Side-chain replacements in a minibinder against SecB

The target was the bacterial preprotein translocase subunit SecB.

Target sequence: MQMRREGERMGNYNSILNLQKLVFDRIEFDRKGFKNTQELKFELQVQIGLNEDDTYKVTLVLKGTKQDEYNIDISLSGFFRVEGQVEDKTVQDLIKKNAVAILMPYLRSELTLLTAQPDTDSVVLPPFNINKMFGN

Starting binder sequence: HVSRAERRARLQRLKATFPGEDAELTEDADGDPELTYPLRFVVDRDPATGRDYLTYLPPGKPPRVIAWLQ

The two are predicted to dock like this:
Amino acid sequence: MQMRREGERMGNYNSILNLQKLVFDRIEFDRKGFKNTQELKFELQVQIGLNEDDTYKVTLVLKGTKQDEYNIDISLSGFFRVEGQVEDKTVQDLIKKNAVAILMPYLRSELTLLTAQPDTDSVVLPPFNINKMFGN
Amino acid sequence: HVSRAERRARLQRLKATFPGEDAELTEDADGDPELTYPLRFVVDRDPATGRDYLTYLPPGKPPRVIAWLQ
Repeated sequence: MQMRREGERMGNYNSILNLQKLVFDRIEFDRKGFKNTQELKFELQVQIGLNEDDTYKVTLVLKGTKQDEYNIDISLSGFFRVEGQVEDKTVQDLIKKNAVAILMPYLRSELTLLTAQPDTDSVVLPPFNINKMFGN
Repeated sequence: HVSRAERRARLQRLKATFPGEDAELTEDADGDPELTYPLRFVVDRDPATGRDYLTYLPPGKPPRVIAWLQ
């Protein structure tokens, strides 16, 4: 049970950051050739917007290219609301780290599904440690 | 209820928390502010074992292996 007092919200992480809606904007797999052992590159882009209703839109865009085999383009958006009177630094951490961490498993699952095809080496992204990714 | 100016100010402060200069604050087609930053990864193969591994490419820092793949 979550109480709406400043000191009491410290006990429930998910009650402070609420995922209101989650959608895949785009899921694309374009096969260009047969299975090979050439270079596979991924770029993950994080996009963060803030709507007039004080809702953050956090979008993960994953683009993958395996040379001469396939291209992947996945876009996943989550809509988040931060509840209560929360310091700016805390909001920044929640959106930068926690929102991304909430979305990442959905993105990982779709990439795994797209690469689990016959005659395709599957790619399973590990759980990311967001703090280490933005640290040193 | 949040003005465009305040939204831009909040996203500008968020941008300042990212390392390096890879985060970029722009405007979309409607003039609304949007913060973007890339997280670059490469899948490489260890020639000795044949295992794939995931390398994170932080801006301005050496690449860092973050996972071994199957």

All structures and binding effects described here were computed, and confirming them would take experiments.

The first round made the replacement H1M at the binder's N-terminus, where histidine shared a backbone hydrogen bond with target E52. Predicted binding afterward was about the same. Methionine found no lasting partner, and binder V2 lost its contacts with target E52 and D54, suggesting that this tip contributed little. The starting design remained the current lead.

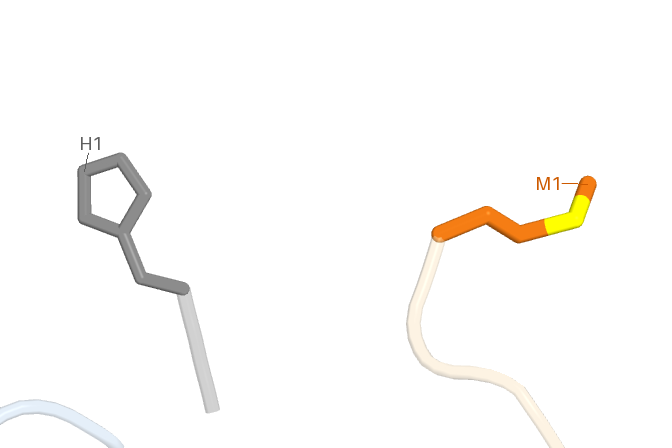
H1M is shown with the old side chain in gray and the new in orange; target residues, blue in the close-ups, are too distant to appear here. The close-ups each come from a single predicted structure, whose polar contacts are dashed; the discussion ignores those that don't recur across predictions.

Round two introduced L35S in the binder's second strand, where leucine lay against target I48 and paired with its backbone. The predicted outcome was a large decline in binding. The variant could not be placed reliably on the target and was dropped. A small polar serine may have deprived the strand of hydrophobic support.

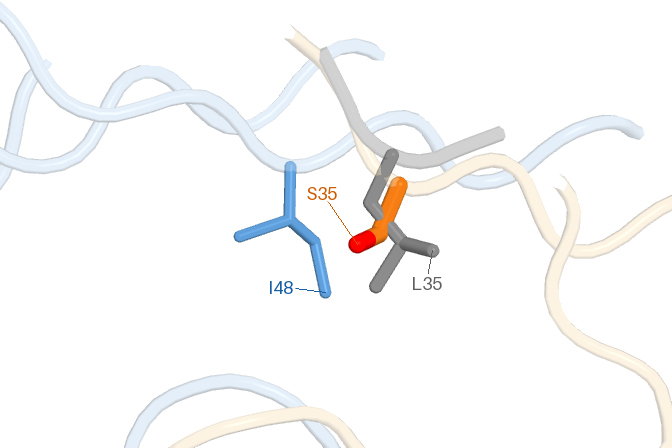
L35S is shown with target I48.

Round three tested R64I in the fourth strand, where arginine grazed target K132 and M133. Carrying it, the binder was essentially unchanged in predicted binding. Isoleucine made no persistent contact, so the arginine's light touch was probably dispensable. The current lead was retained.

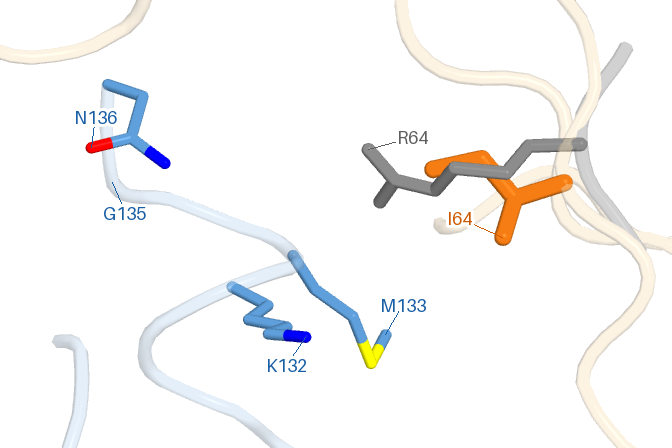
R64I is shown with target K132, M133, G135 and N136.

Round four made E21L at a binder loop position with no regular partner on the target. Predicted binding after this replacement was much stronger, and the variant became the current lead. Leucine had no regular partner either. Elsewhere, binder L14 reached target K96 and binder D44 met target E39, while binder F41 and V43 lost some packing. These shifts did not readily explain so large a gain, though exchanging a charge for a nonpolar group may have settled the loop.

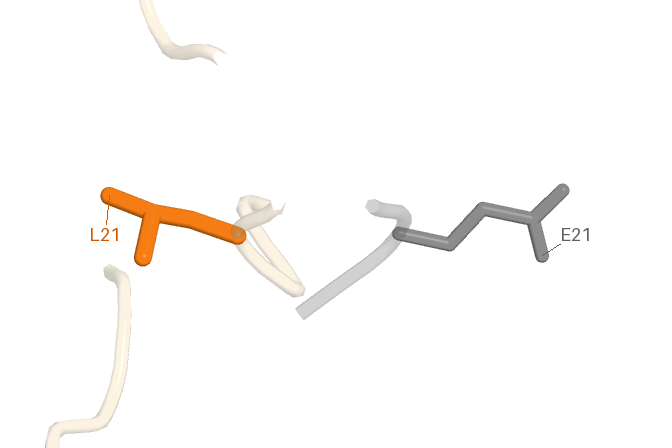
E21L is shown with the old binder overlaid on the new pose and no target residue near enough to draw.

In round five the binder received T36H, at a second-strand threonine that touched target Q45. The computed result was no appreciable change in binding. Histidine spanned target Q45 and Q47, but wider coverage of these polar side chains apparently added little, and it was not kept.

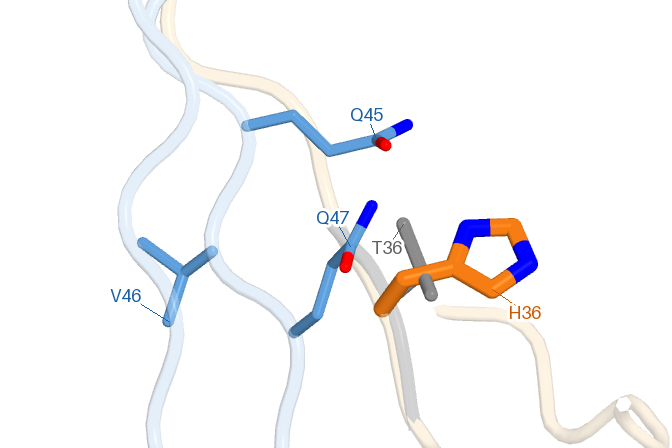
T36H is shown with target Q45, V46 and Q47.

Round six placed L14P in the binder's helix, where leucine rested against target I48, Q92 and K96. With proline, the binder was predicted to be greatly impaired relative to the current lead, which stood. Position 14 lost its hold on the target, and the salt bridge from binder R13 to target D88 disappeared. Proline lacks a backbone amide hydrogen and probably distorted the helix as well as removing the leucine's packing.

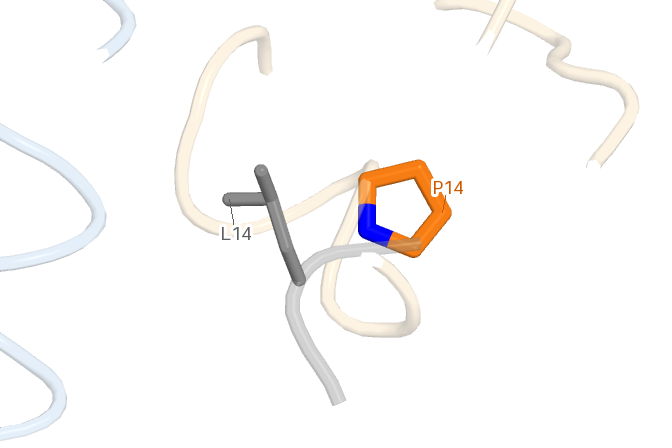
L14P is shown with the old binder overlaid on the new pose and no target residue within drawing range.

Round seven exchanged the same leucine, with its contacts to target I48, Q92 and K96, through L14R. Modelled binding was much weaker, and the leucine stayed. Arginine retained only target Q92, and binder T17 lost its hydrogen bonds to target K96. A positive charge was probably ill suited to a site between nonpolar I48 and positive K96.

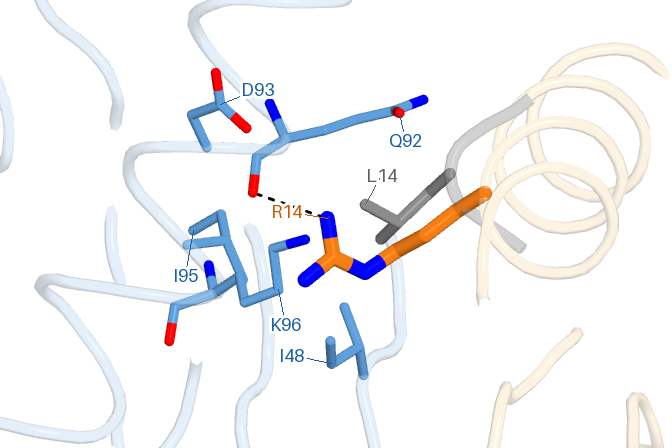
L14R is shown with target I48, Q92, D93, I95 and K96.

Round eight combined E34Q, L39M, F41V and L54Q. In the current lead, binder E34 touched target Q47, binder L39 touched target L44, binder F41 met target F42 and M133, and binder L54 lay among target F42, L125, P126 and F128. The predicted outcome was a decline in binding, and the set was discarded.

The pose shifted. Binder Q34 kept the old contact, and M39 additionally reached target M104, F128 and M133. Binder V41 gained target P126 but lost M133 and the backbone bond to target F42, while binder Q54 held only P126. Reduced hydrophobic bulk at positions 41 and 54 was a plausible cause, although no replacement was tested alone.

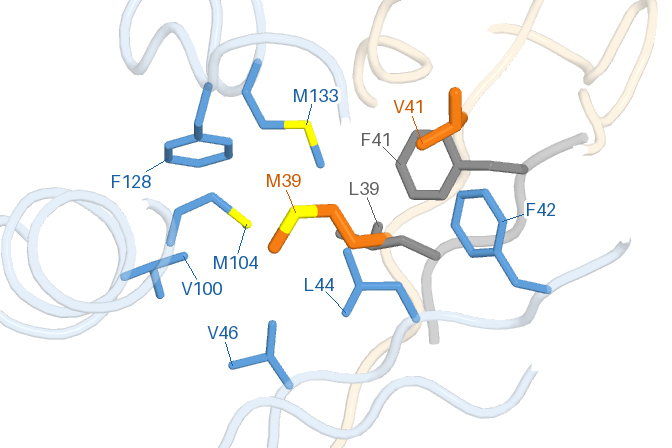
L39M and F41V are shown with target F42, L44, M104, F128 and M133 among their neighbors.

Round nine returned to the helix leucine beside target I48, Q92 and K96, with L14F. Carrying phenylalanine, the binder was impaired in predicted binding, and the variant was set aside. The ring preserved the leucine's contacts and added target I95, so lost contacts could not account for the result. The site may have accommodated a branched aliphatic shape better than a broad ring.

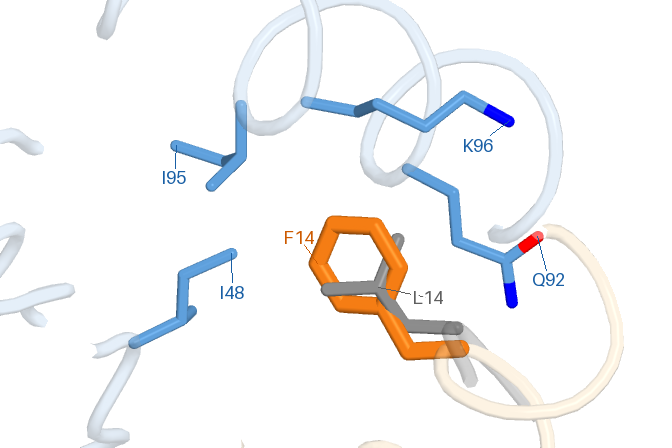
L14F is shown with target I48, Q92, I95 and K96.

Round ten made R10K in the helix, where arginine lay along target L50 and formed a salt bridge with target D54. Computed binding afterward was about the same. Lysine reproduced both interactions, suggesting that either long, positive side chain would serve. The current lead kept its arginine.

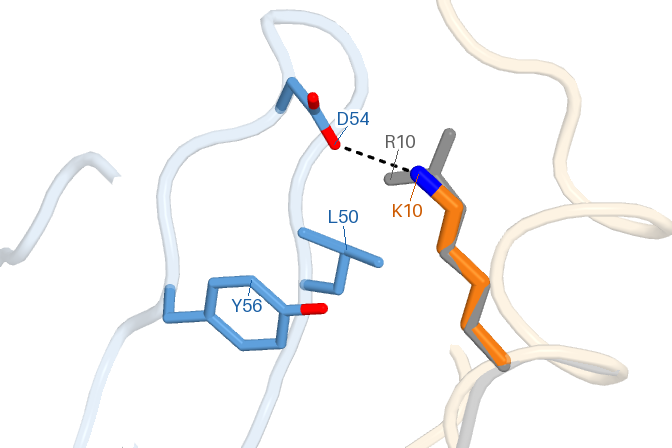
R10K is shown with target L50, D54 and Y56.

Round eleven introduced R45A in the second strand, where arginine formed a salt bridge with target D121. The outcome was a steep decline in predicted binding, so arginine was retained. Alanine did not engage the target, and binder D44 lost touch with target E39, although binder V42 gained target K41. The charge pair probably anchored this end of the strand.

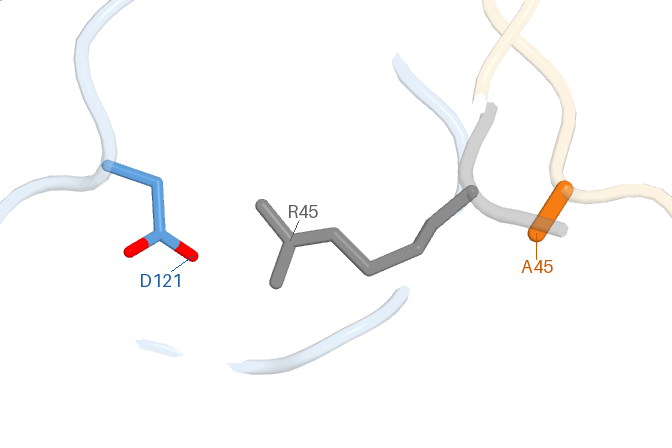
R45A is shown with target D121.

Round twelve tested D52Q at a third-strand aspartate that had no consistent target contact. With glutamine, the binder was improved in predicted binding and became the current lead. The new side chain only brushed target D121, S122 and V123. Removing a negative charge near D121 seemed a likelier explanation than such faint contact.

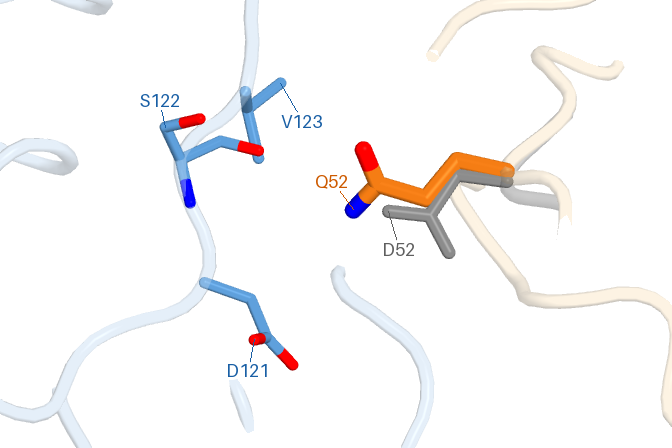
D52Q is shown with target D121, S122 and V123.

Round thirteen combined E34V, Y37V, L39F and R64I. Beforehand, binder E34 touched target Q47, binder Y37 lay against target V46, binder L39 met target L44 and M133, and binder R64 hydrogen-bonded to the backbone of target K132. Predicted binding after these replacements was stronger, and all four passed into the current lead.

Binder F39 now lay against target V46, M133 and F134 while preserving the backbone bond to L44. Binder V37 kept only its backbone bond to target V46, binder V34 skimmed target Q47 and I48, and binder I64 had no lasting partner. The aromatic ring may have filled the hydrophobic patch more fully, and valines generally favor strands. No single replacement could be credited, however, and R64I had been neutral alone in an earlier background.

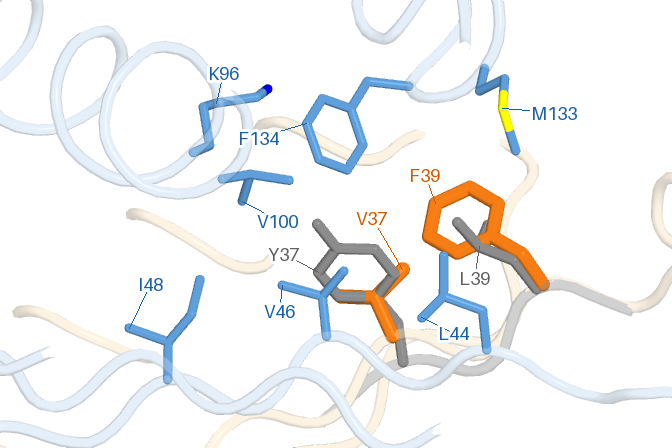
L39F and Y37V are shown with target L44, V46, I48, M133 and F134 among their neighbors.

Round fourteen applied R10K to the new current lead, whose arginine still engaged target L50 and D54. The predicted outcome was no real change in binding. Lysine again maintained the packing and the salt bridge, consistent with charge and reach mattering more than the particular end group. It was not adopted.

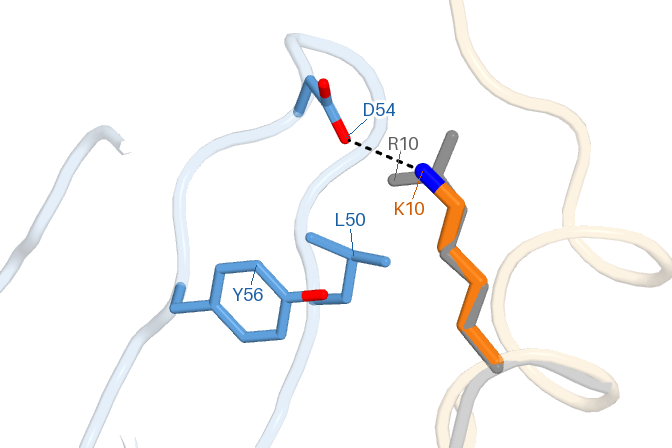
R10K is shown beside target L50, D54 and Y56.

Round fifteen combined L21V, F39A, R40A and L54H. Binder L21 by now touched target F134, and binder F39 covered target V46, M133 and F134. Binder R40 formed a salt bridge with target E43, and binder L54 sat among target F42, L125, P126 and F128. Carrying this set, the binder was severely impaired in predicted binding, and the current lead stood.

Binder V21 still reached target F134, but A39 kept only its backbone bond, A40 lost the salt bridge, and H54 touched only target P126. Losing hydrophobic packing together with a charge pair probably caused the decline, although their shares could not be separated.

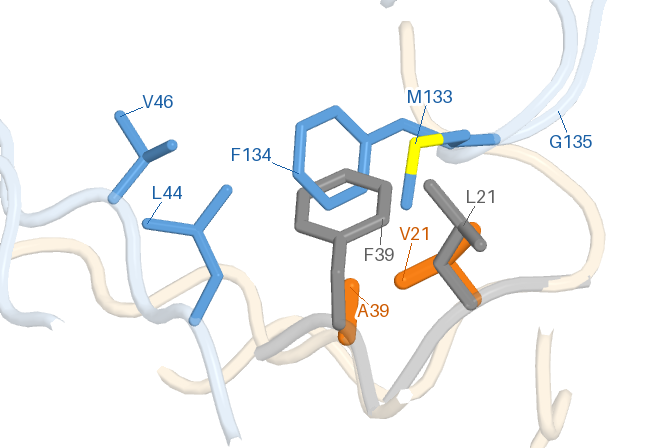
F39A and L21V are shown with target L44, V46, M133, F134 and G135.

Round sixteen made V43R in the second strand, where valine touched target L40 and paired with its backbone. Modelled binding afterward was weaker, and valine stayed. Arginine preserved the backbone bond but left the L40 side chain, meeting target V123 and hydrogen-bonding to the backbone of S122. Binder L54 also lost target L125. The new interactions apparently did not repay the lost nonpolar packing.

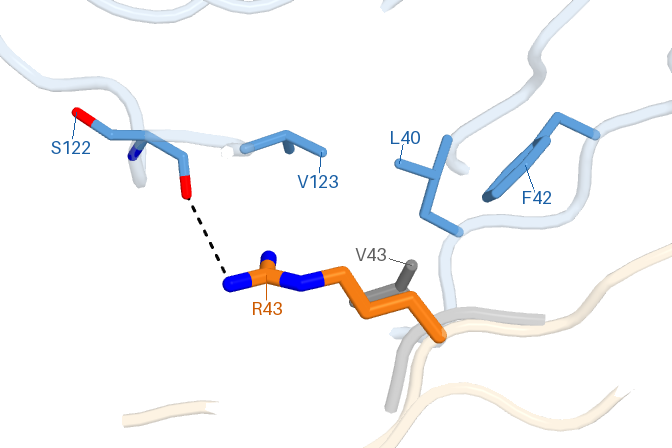
V43R is shown with target L40, F42, S122 and V123.

Round seventeen introduced P38R in the same strand, where proline touched target E43. The computed outcome was essentially no change in binding, and the replacement was not kept. Arginine added a salt bridge to E43, perhaps of little value because binder R40 already paired with that glutamate.

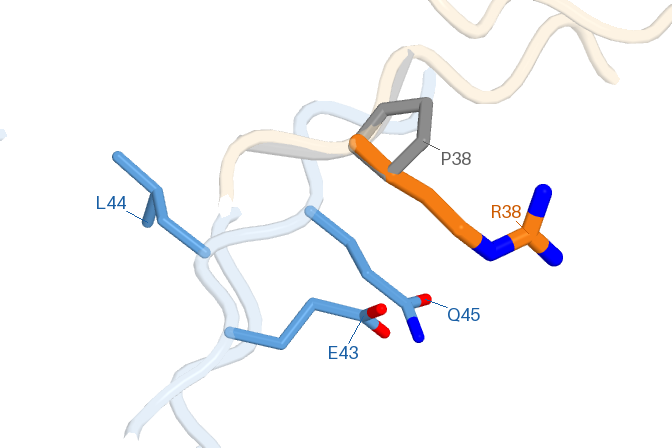
P38R is shown with target E43, L44 and Q45.

The best design overall was the one from round thirteen, which carried E21L, E34V, Y37V, L39F, D52Q and R64I and ranked far above the start in predicted binding.

Final binder sequence: HVSRAERRARLQRLKATFPGLDAELTEDADGDPVLTVPFRFVVDRDPATGRQYLTYLPPGKPPIVIAWLQ

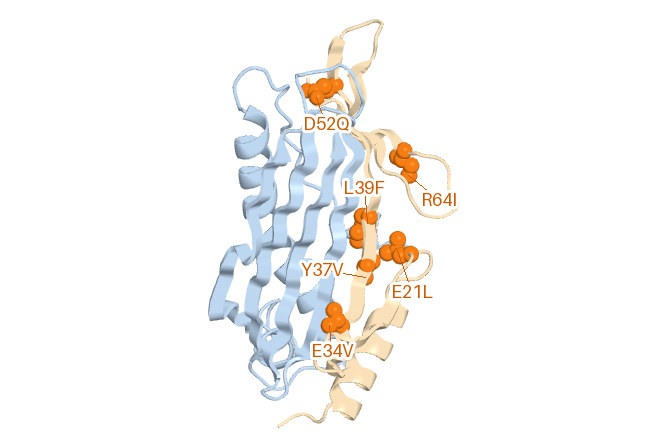
The final complex is shown with the target in pale blue, the binder in pale orange and the side chains that differ from the start as orange spheres.

The predictions favored a binder strand whose positions 35, 37, 39, 41 and 43 paired with the target backbone from I48 to L40. Nonpolar side chains accompanied this pairing: leucine at 35, valine at 43 and, on the evidence of combined replacements only, phenylalanine at 39 and 41 with leucine at nearby 54. In the binder's helix, position 14 was best served by leucine against target I48. Leucine was preferred to glutamate at binder position 21, near target F134. Around target D121, the predictions favored a positive partner at binder position 45 and neutral glutamine over aspartate at 52, while either arginine or lysine at 10 suited target D54.

The binder replacements to avoid, by these predictions, were proline, arginine or phenylalanine at 14, serine at 35, arginine at 43 and alanine at 45, along with combinations that shrank 39 or 41 while making 54 polar. Extra polar contacts from positions 36 and 38 brought no clear predicted benefit.